Interviewer: How does an antibody grip a patch of helices, strands and loops where arginines, acidic groups and small hydrophobic side chains lie close together? That is the problem on this bacterial HIT family protein.

The target sequence is: MNEPDVPSYRSSTPQGSSAEECPFCRIPAHAMVAASEHGIALLDAFPITPGHTLVVPRIHVASLFELPPGVQSDLWRLVSRVRSVMAEDPRLDGFTVGVNDGIAAGQTVPHAHIHVVPRRTGDVPDPRGGVRWVVPDRAAYWER

The starting Fv is: VH: EVQLQESGPSLVKPSQTLSLTCSVTGDSILRNSVSWIRKFPGNKLEYMGYIYYTGYTFYHPSLKSRISITRDTSKNQHYLQLSSVTTEDTATYYCANEELFYWGEGTLVTVSA VL: DIVLTQSPATLSVTPGDSVSLSCRASQSVNIFLHWYQQKSHESPRLLIKYATKLASGIPSRFSGSGSGTDFTLSINSVETEDFGMYFCQQGFIDPYTFGGGTKLEIK

Predicted starting complex, target first:
Amino acid sequence: MNEPDVPSYRSSTPQGSSAEECPFCRIPAHAMVAASEHGIALLDAFPITPGHTLVVPRIHVASLFELPPGVQSDLWRLVSRVRSVMAEDPRLDGFTVGVNDGIAAGQTVPHAHIHVVPRRTGDVPDPRGGVRWVVPDRAAYWER
Amino acid sequence: EVQLQESGPSLVKPSQTLSLTCSVTGDSILRNSVSWIRKFPGNKLEYMGYIYYTGYTFYHPSLKSRISITRDTSKNQHYLQLSSVTTEDTATYYCANEELFYWGEGTLVTVSA
Amino acid sequence: DIVLTQSPATLSVTPGDSVSLSCRASQSVNIFLHWYQQKSHESPRLLIKYATKLASGIPSRFSGSGSGTDFTLSINSVETEDFGMYFCQQGFIDPYTFGGGTKLEIK
């Protein structure tokens, strides 16, 4: 499948009115890859792979886990829908899905967002470990 | 392969509750949503709602006061209930997977006195 | 709700003709537009997913195009088994909606 034909959403802060608006609270319709009752999917402004997508709640909250369980389920469904679209592209061989919850985990925008990162064979020399690499010194357990 | 099959009464009286079962076979049933769709006389299709594998439901706003979608994961079955039916609810009812790519055979339900 | 308008409502053709069916959305659905065929007394059969992707087992004479609000299903050299109803459906935002259908019939 070709890369989704949707515009990237970059620098969402309105010009000249408020310098402190959240980039995920006002996502214009043309930037949405998909949407649900409680969530919006959009391309990451700084993708680490082609098609790197974010799924965000419509409600402004810093932690995904502060959302009601039903809202969390709806967001996971939206993640599943985004992944299914990407999986139509035969060049993609896998997906890394994750959440940085809190400053210690590297969260820099205080509006919850789930990363959906499409992966291709060979995009890194050794993909083993996946999310373990967030702590590099402990990632490669197979070398011990 | 996913297979879906609707079952239930073909005739329901006005003001009663329409109850249908979707039986699902295949390796993805417990982790996938099931959607319900109906086709009216005159070929109009209406998406009614779904249940996700987590138990989360979405209902079409026009049906929200009358619809309930539930499941029994031990039986691989999903259930549609539509209360207070009228003759306007006469339709062929289908269950399908989340994306609507796989459909059951459909079952005609007539609402008549 | 996103309204999908299909045109024409009825299309009468001779086998061997090539045809195009239109679906217009009231607002952008990106590529989340799917096409189905439904013959009498059968359930809908997926033809095209995500505007352009041919579903498994569907003959190559079927194709889809478009994005955003304007979509087309094309059948190159209609065969006798192709007569029936054709529906578009958007899967972009809840609730999913369907077009009113195009009846493809023998002239």
């Amino acid at each position: 499948m070709n890369e989704p034909d949707v515009p990237s959403y970059r620098s969402s802060t309105p010009q000249g009115s408020s310098a402190e608006e959240c980039p995920f609270c006002r996502i214009p319709a043309h930037a949405m890859v998909a949407a649900s009752e409680h969530g919006i999917a959009l391309l990451d402004a700084f993708p680490i792979t082609p098609g790197h997508t974010l799924v965000v709640p419509r409600i402004h909250v810093a932690s995904l886990f502060e959302l009601p369980p039903g809202v969390q389920s709806d967001l996971w469904r939206l993640v599943s829908r985004v992944r299914s679209v990407m999986a139509e592209d035969p060049r993609l061989d896998g997906f890394t899905v994750g959440v940085n919850d809190g400053i210690a985990a590297g969260q820099t925008v205080p509006h919850a967002h789930i990363h959906v990162v499409p992966r291709r064979t060979g995009d890194v020399p050794d993909p083993r470990g996946g999310v373990r690499w967030v702590v590099p010194d402990r990632a490669a357990y197979w070398e011990r | 392969e996913v297979q879906l099959q609707e079952s239930g009464p073909s005739l329901v009286k006005p003001s009663q509750t329409l109850s249908l079962t979707c039986s699902v076979t295949g390796d993805s049933i417990l982790r996938n949503s099931v959607s319900w769709i109906r086709k009216f006389p005159g070929n109009k299709l209406e998406y009614m709602g779904y249940i996700y594998y987590t138990g989360y439901t979405f209902y079409h706003p026009s049906l929200k006061s009358r619809i309930s979608i539930t499941r029994d994961t031990s039986k691989n079955q999903h259930y549609l209930q539509l209360s207070s039916v009228t003759t306007e609810d006469t339709a062929t009812y289908y269950c399908a997977n989340e994306e609507l790519f796989y459909w059951g055979e459909g079952t005609l339900v007539t609402v008549s006195a | 709700d996103i309204v999908l308008t299909q045109s024409p409502a009825t299309l009468s053709v001779t086998p061997g003709d090539s045809v195009s069916l239109s679906c217009r959305a009231s607002q952008s659905v990106n590529i989340f537009l799917h096409w189905y065929q439904q013959k009498s007394h059968e359930s809908p059969r997926l033809l095209i997913k995500y505007a352009t992707k041919l579903a498994s087992g569907i003959p190559s004479r079927f194709s889809g195009s478009g994005s955003g609000t304007d979509f087309t299903l094309s059948i190159n050299s209609v065969e006798t088994e192709d007569f029936g109803m054709y529906f578009c459906q958007q899967g972009f935002i809840d609730p999913y909606t369907f077009g009113g259908g195009t009846k493809l019939e023998i002239k």

Designer: It has to accommodate both charge and shape. All structures and binding effects here come from computation, with nothing measured. H: and L: mark the antibody's heavy and light chains, target residues have no prefix, and numbering is sequential along each chain. The baseline is the best design so far.

Interviewer: What happens with H:Y52F in CDR-H2 and H:E98D in CDR-H3?

Designer: Predicted affinity is higher, and both enter the baseline. The tyrosine touches only R77, whereas phenylalanine also reaches W76 and S80. The shorter acid keeps its salt bridge to R77. Broader ring contact may help, but the two effects cannot be separated.

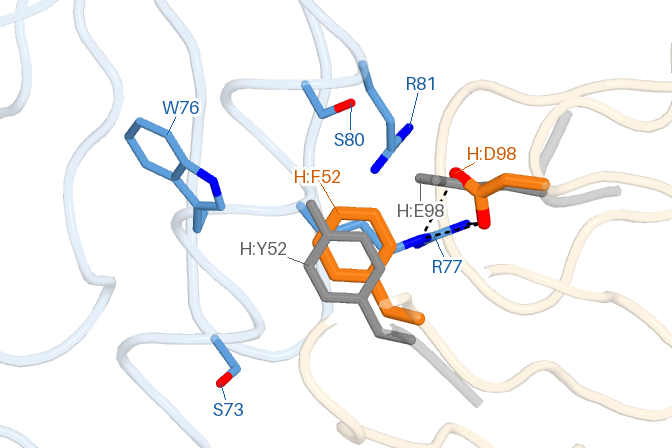
H:Y52F and H:E98D near W76, R77 and S80, with old side chains gray, new ones orange and target residues blue. Here and below, any dashes link polar atoms that lie close in one sampled model; the text counts only contacts that most of the models share.

Interviewer: And L:Y50G, in CDR-L2?

Designer: Predicted binding is much weaker. The tyrosine lies against V85 and E88, and with glycine the complex has no reliable predicted arrangement. The ring probably provides important cover for this helix.

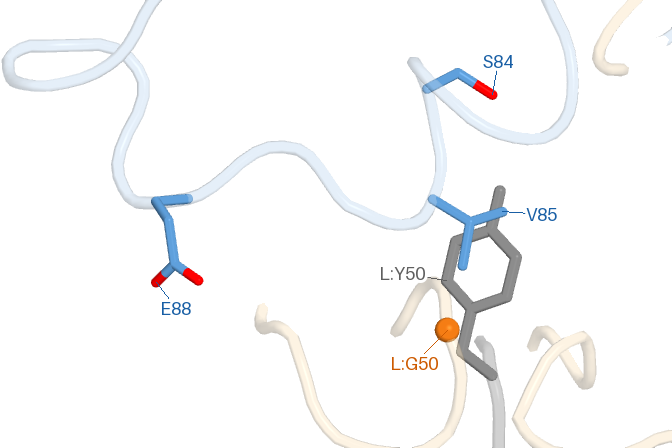
L:Y50G beside S84, V85 and E88.

Interviewer: What about L:F92Y with L:Y96W, in CDR-L3?

Designer: The pair scores far below the baseline. Tyrosine 92 keeps the phenylalanine's contacts and adds M32 and V33. Tryptophan rests against R77 and R81 but lacks L:Y96's hydrogen bond to R77, and L:D94 loses its salt bridge there. Those polar losses may outweigh the added contact.

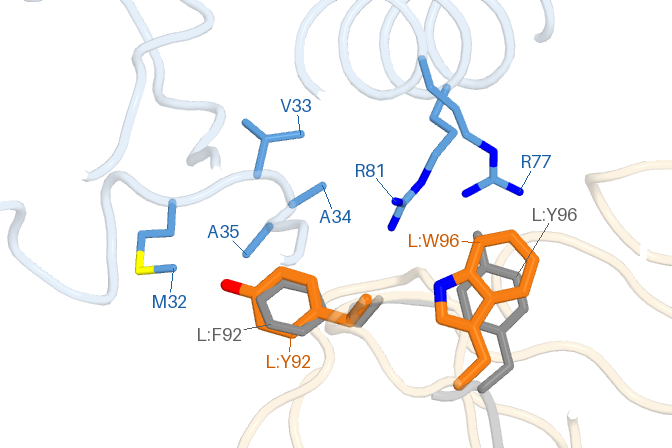
L:F92Y and L:Y96W with M32 through A35, R77 and R81.

Interviewer: How do H:Y50D and L:G91S fare together?

Designer: This design is predicted to bind much more tightly and becomes the baseline. In CDR-H2, a hydrogen bond to R77 gives way to a salt bridge, and H:Y56 and H:F58 close against that arginine, although H:D98 loses its own bridge. In CDR-L3, serine only grazes R81, where glycine's backbone makes a hydrogen bond. The new charge pair is a plausible contributor, but this trial cannot divide the credit.

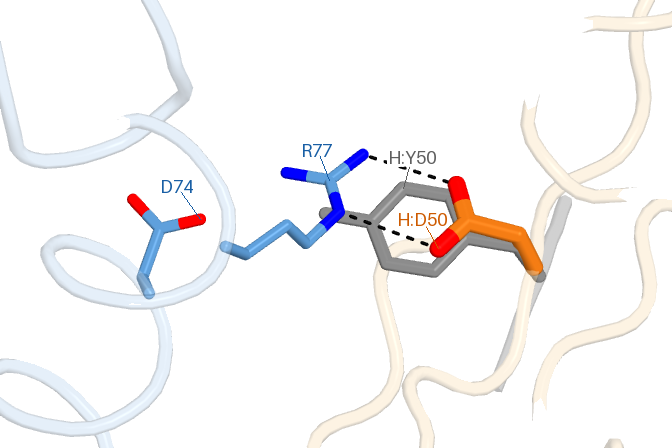
H:Y50D near D74 and R77.

Interviewer: What comes of H:D50G with L:K53L?

Designer: Predicted affinity is far lower. Glycine gives up the R77 salt bridge, and H:Y56 loses several contacts. Leucine, in CDR-L2, still touches E88 but lacks lysine's complementary charge. Either change could be responsible.

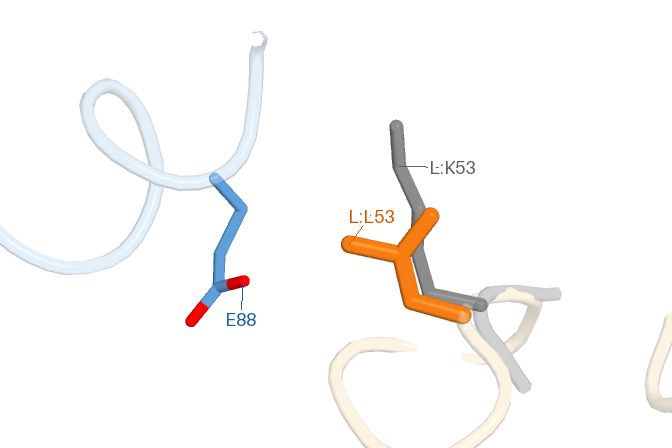
L:K53L beside E88.

Interviewer: And H:D50W alone?

Designer: It scores below the baseline. Tryptophan leans on R77 without pairing its charge, and neighbouring hydrogen bonds to W76 and E37 disappear. H:D98 regains its bridge to R77, apparently without making up the loss.

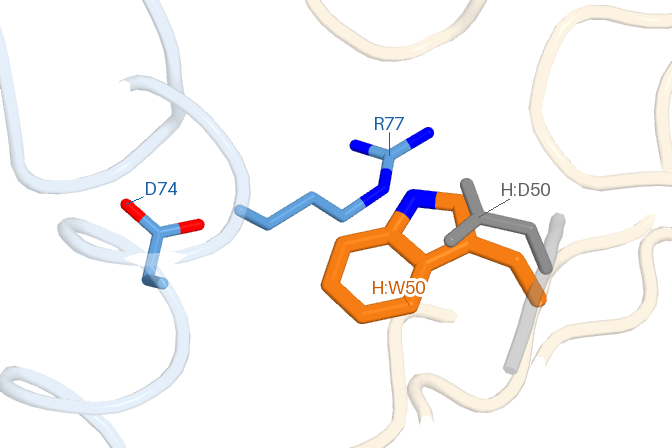
H:D50W near D74 and R77.

Interviewer: What does H:Y56F do alongside L:Y50E?

Designer: Predicted binding is far weaker, with no dependable placement of the antibody. In the baseline, H:Y56 hydrogen-bonds to E37 and nestles among H38, G70, S73, D74 and R77. Phenylalanine lacks its hydroxyl, while the light-chain glutamate replaces a ring with negative charge near E88. Both could hurt.

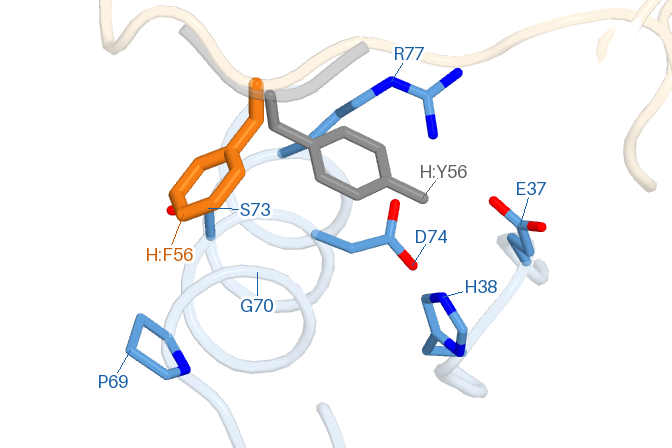
H:Y56F laid onto the earlier design's pose, near E37, H38, S73, D74 and R77.

Interviewer: What if L:S91G restores the original glycine?

Designer: Predicted affinity is lower, so serine itself contributes in this background. Its contact with R81 is marginal and glycine makes no consistent contact, which explains little. Serine may help by restraining the loop.

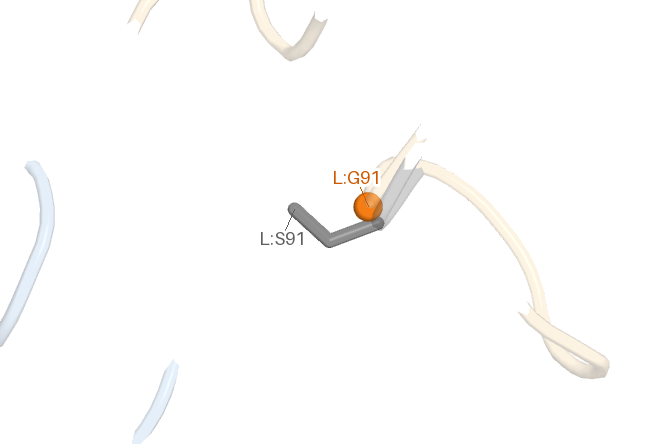
L:S91G, with no target residue close enough to be drawn.

Interviewer: How about L:D94T with L:Y96F?

Designer: The variant is predicted to bind more weakly. The aspartate bridges R77 and R81 and hydrogen-bonds to the backbone of A35 and E37, while threonine merely brushes A35 through E37. Phenylalanine stays against R81 but loses tyrosine's hydrogen bond. Both remove polar partners from the arginines, a likely cost.

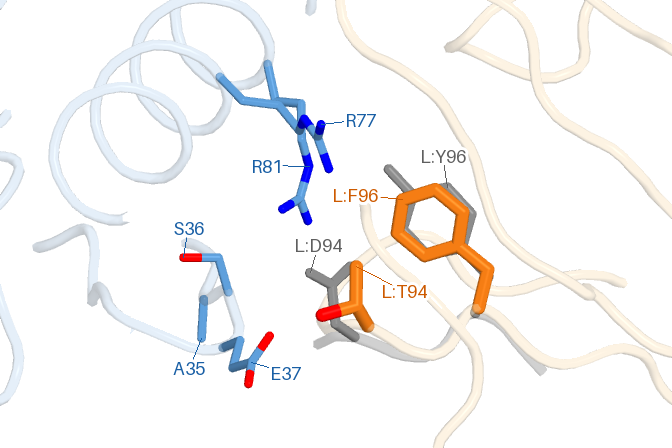
L:D94T and L:Y96F with A35, S36, E37, R77 and R81.

Interviewer: And H:F52L with L:F92Y?

Designer: That scores far below the baseline, and the binding geometry becomes uncertain. Leucine replaces the ring covering W76, R77 and S80, and tyrosine brings a hydroxyl to the hydrophobic M32, V33 and A34. Both trials containing L:F92Y fare poorly, though neither isolates it.

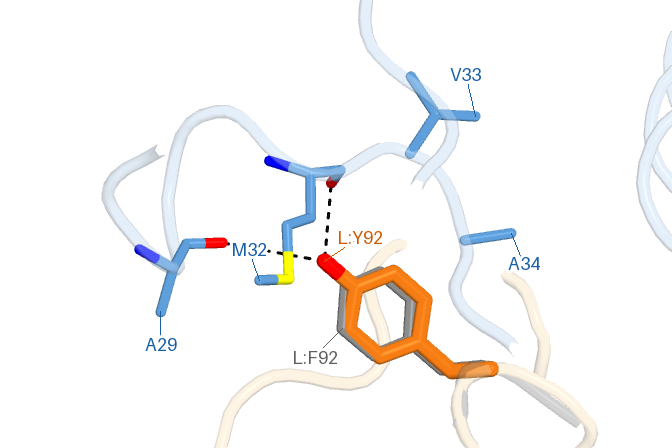
L:F92Y near M32, V33 and A34.

Interviewer: What follows from L:K53H and L:D94W?

Designer: Predicted affinity is much lower, and no trustworthy complex emerges. Histidine offers less positive charge beside E88. Tryptophan removes the acid bridging both arginines and may crowd their surroundings, but the individual effects are unknown.

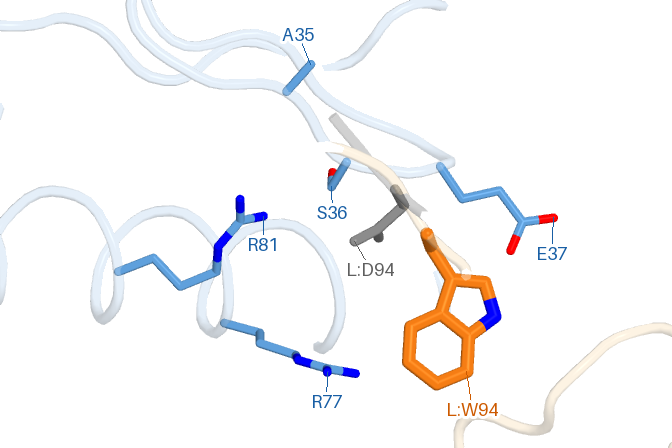
L:D94W with A35, S36, E37, R77 and R81.

Interviewer: What about H:D50Q with L:F92L?

Designer: Together they are predicted to bind far more weakly. Glutamine reduces the R77 salt bridge to a hydrogen bond. Leucine keeps the backbone hydrogen bond to A35 but loses the ring's contact with M32, V33 and A34. Charge and hydrophobic coverage may both matter here.

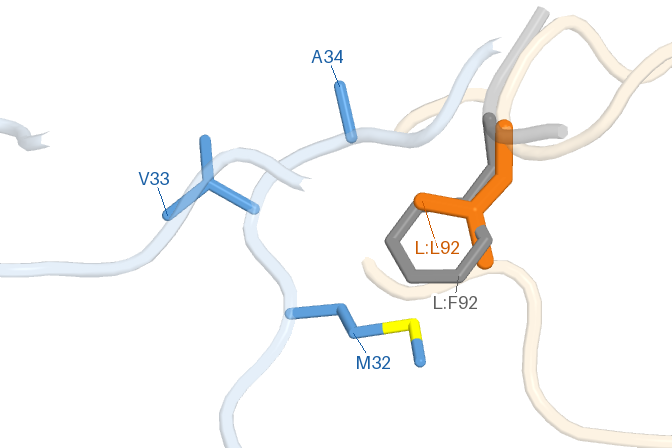
L:F92L beside M32, V33 and A34.

Interviewer: How does H:Y56R do with L:Y50W?

Designer: Predicted binding is much weaker, and the antibody cannot be placed with confidence. Arginine could pair with E37 or D74, but would also approach R77. Tryptophan may fit V85 and E88 less well than tyrosine. Both explanations are conjecture.

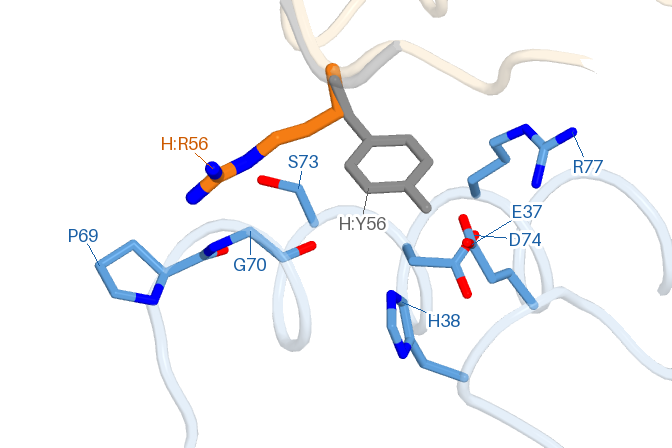
H:Y56R laid onto the earlier design's pose, near E37, H38, D74 and R77.

Interviewer: And H:D50R?

Designer: It scores far below the baseline, without a credible bound arrangement. A long, positive side chain replaces R77's acidic partner, so repulsion and crowding are likely. That fits aspartate's advantage in every comparison at this position.

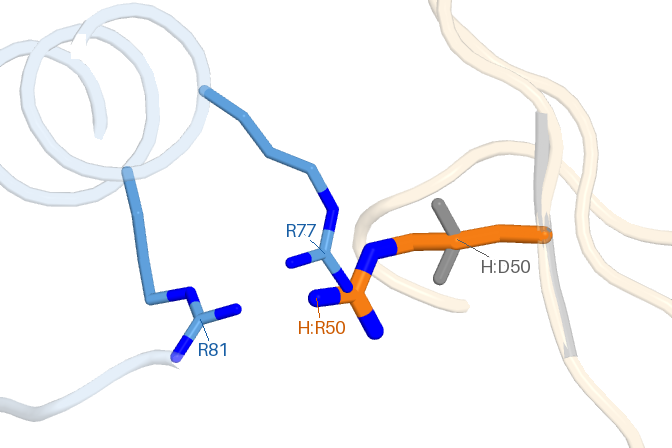
H:D50R laid onto the earlier design's pose, near R77 and R81.

Interviewer: What does L:I93D do in CDR-L3?

Designer: Predicted affinity is higher, and the mutation joins the baseline. Aspartate keeps isoleucine's contact with A35 and adds a salt bridge to R58. Engaging another arginine seems to outweigh the loss of L:D94's backbone hydrogen bond to A35.

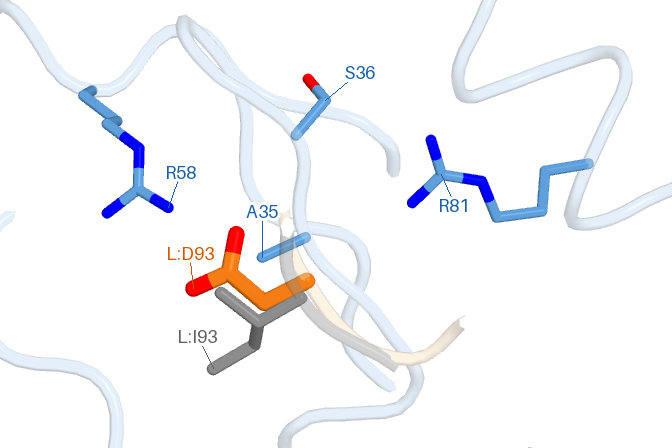
L:I93D with A35, S36, R58 and R81.

Interviewer: And L:Y50K?

Designer: Predicted binding is far weaker. Lysine still touches V85, but loses tyrosine's contact with E88 and forms no salt bridge to it. Opposite charge alone apparently cannot replace the ring's fit.

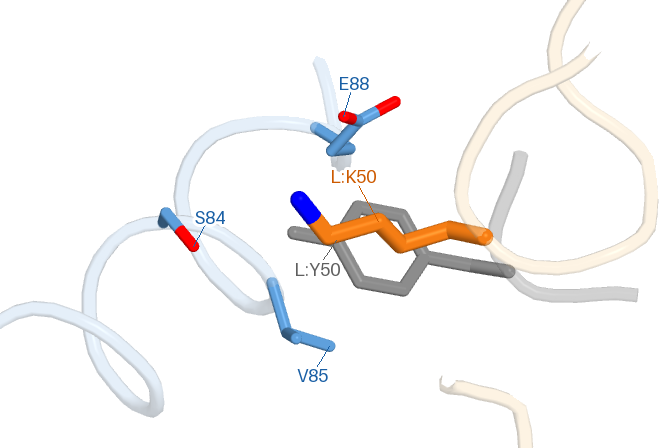
L:Y50K beside S84, V85 and E88.

Interviewer: Which design comes out best overall?

Designer: The one carrying H:Y50D, H:Y52F, H:E98D, L:G91S and L:I93D. It is predicted to bind far more tightly than the start, with a confidently modelled interface.

Its sequences are: VH: EVQLQESGPSLVKPSQTLSLTCSVTGDSILRNSVSWIRKFPGNKLEYMGDIFYTGYTFYHPSLKSRISITRDTSKNQHYLQLSSVTTEDTATYYCANDELFYWGEGTLVTVSA VL: DIVLTQSPATLSVTPGDSVSLSCRASQSVNIFLHWYQQKSHESPRLLIKYATKLASGIPSRFSGSGSGTDFTLSINSVETEDFGMYFCQQSFDDPYTFGGGTKLEIK

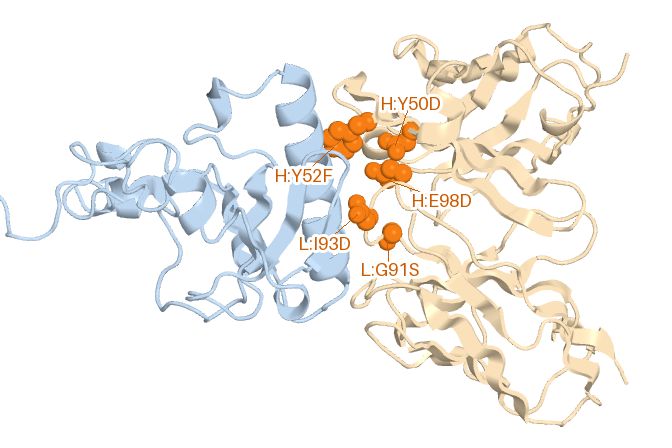
The whole final complex, with the target pale blue, the binder pale orange and side chains that differ from the start as orange spheres.

Interviewer: So what does this target want from a binder?

Designer: The predictions favor short acids facing its arginines: H:D50 at R77, L:D94 between R77 and R81, and L:D93 at R58. L:Y96 adds a hydrogen bond to R81, and serine is preferred over glycine at L:91.

Around those charges, they favor well-fitted aromatic rings. The clearest case is L:Y50 on V85 and E88. H:F52 on W76, R77 and S80, H:Y56 by E37 and H38, and L:F92 on M32 through A34 also appear important, though the evidence comes from paired mutations.

The things to avoid are a neutral or positive side chain at H:50, stripping polar partners from R77 and R81, and trading a fitted ring for a charge just because an opposite charge lies nearby.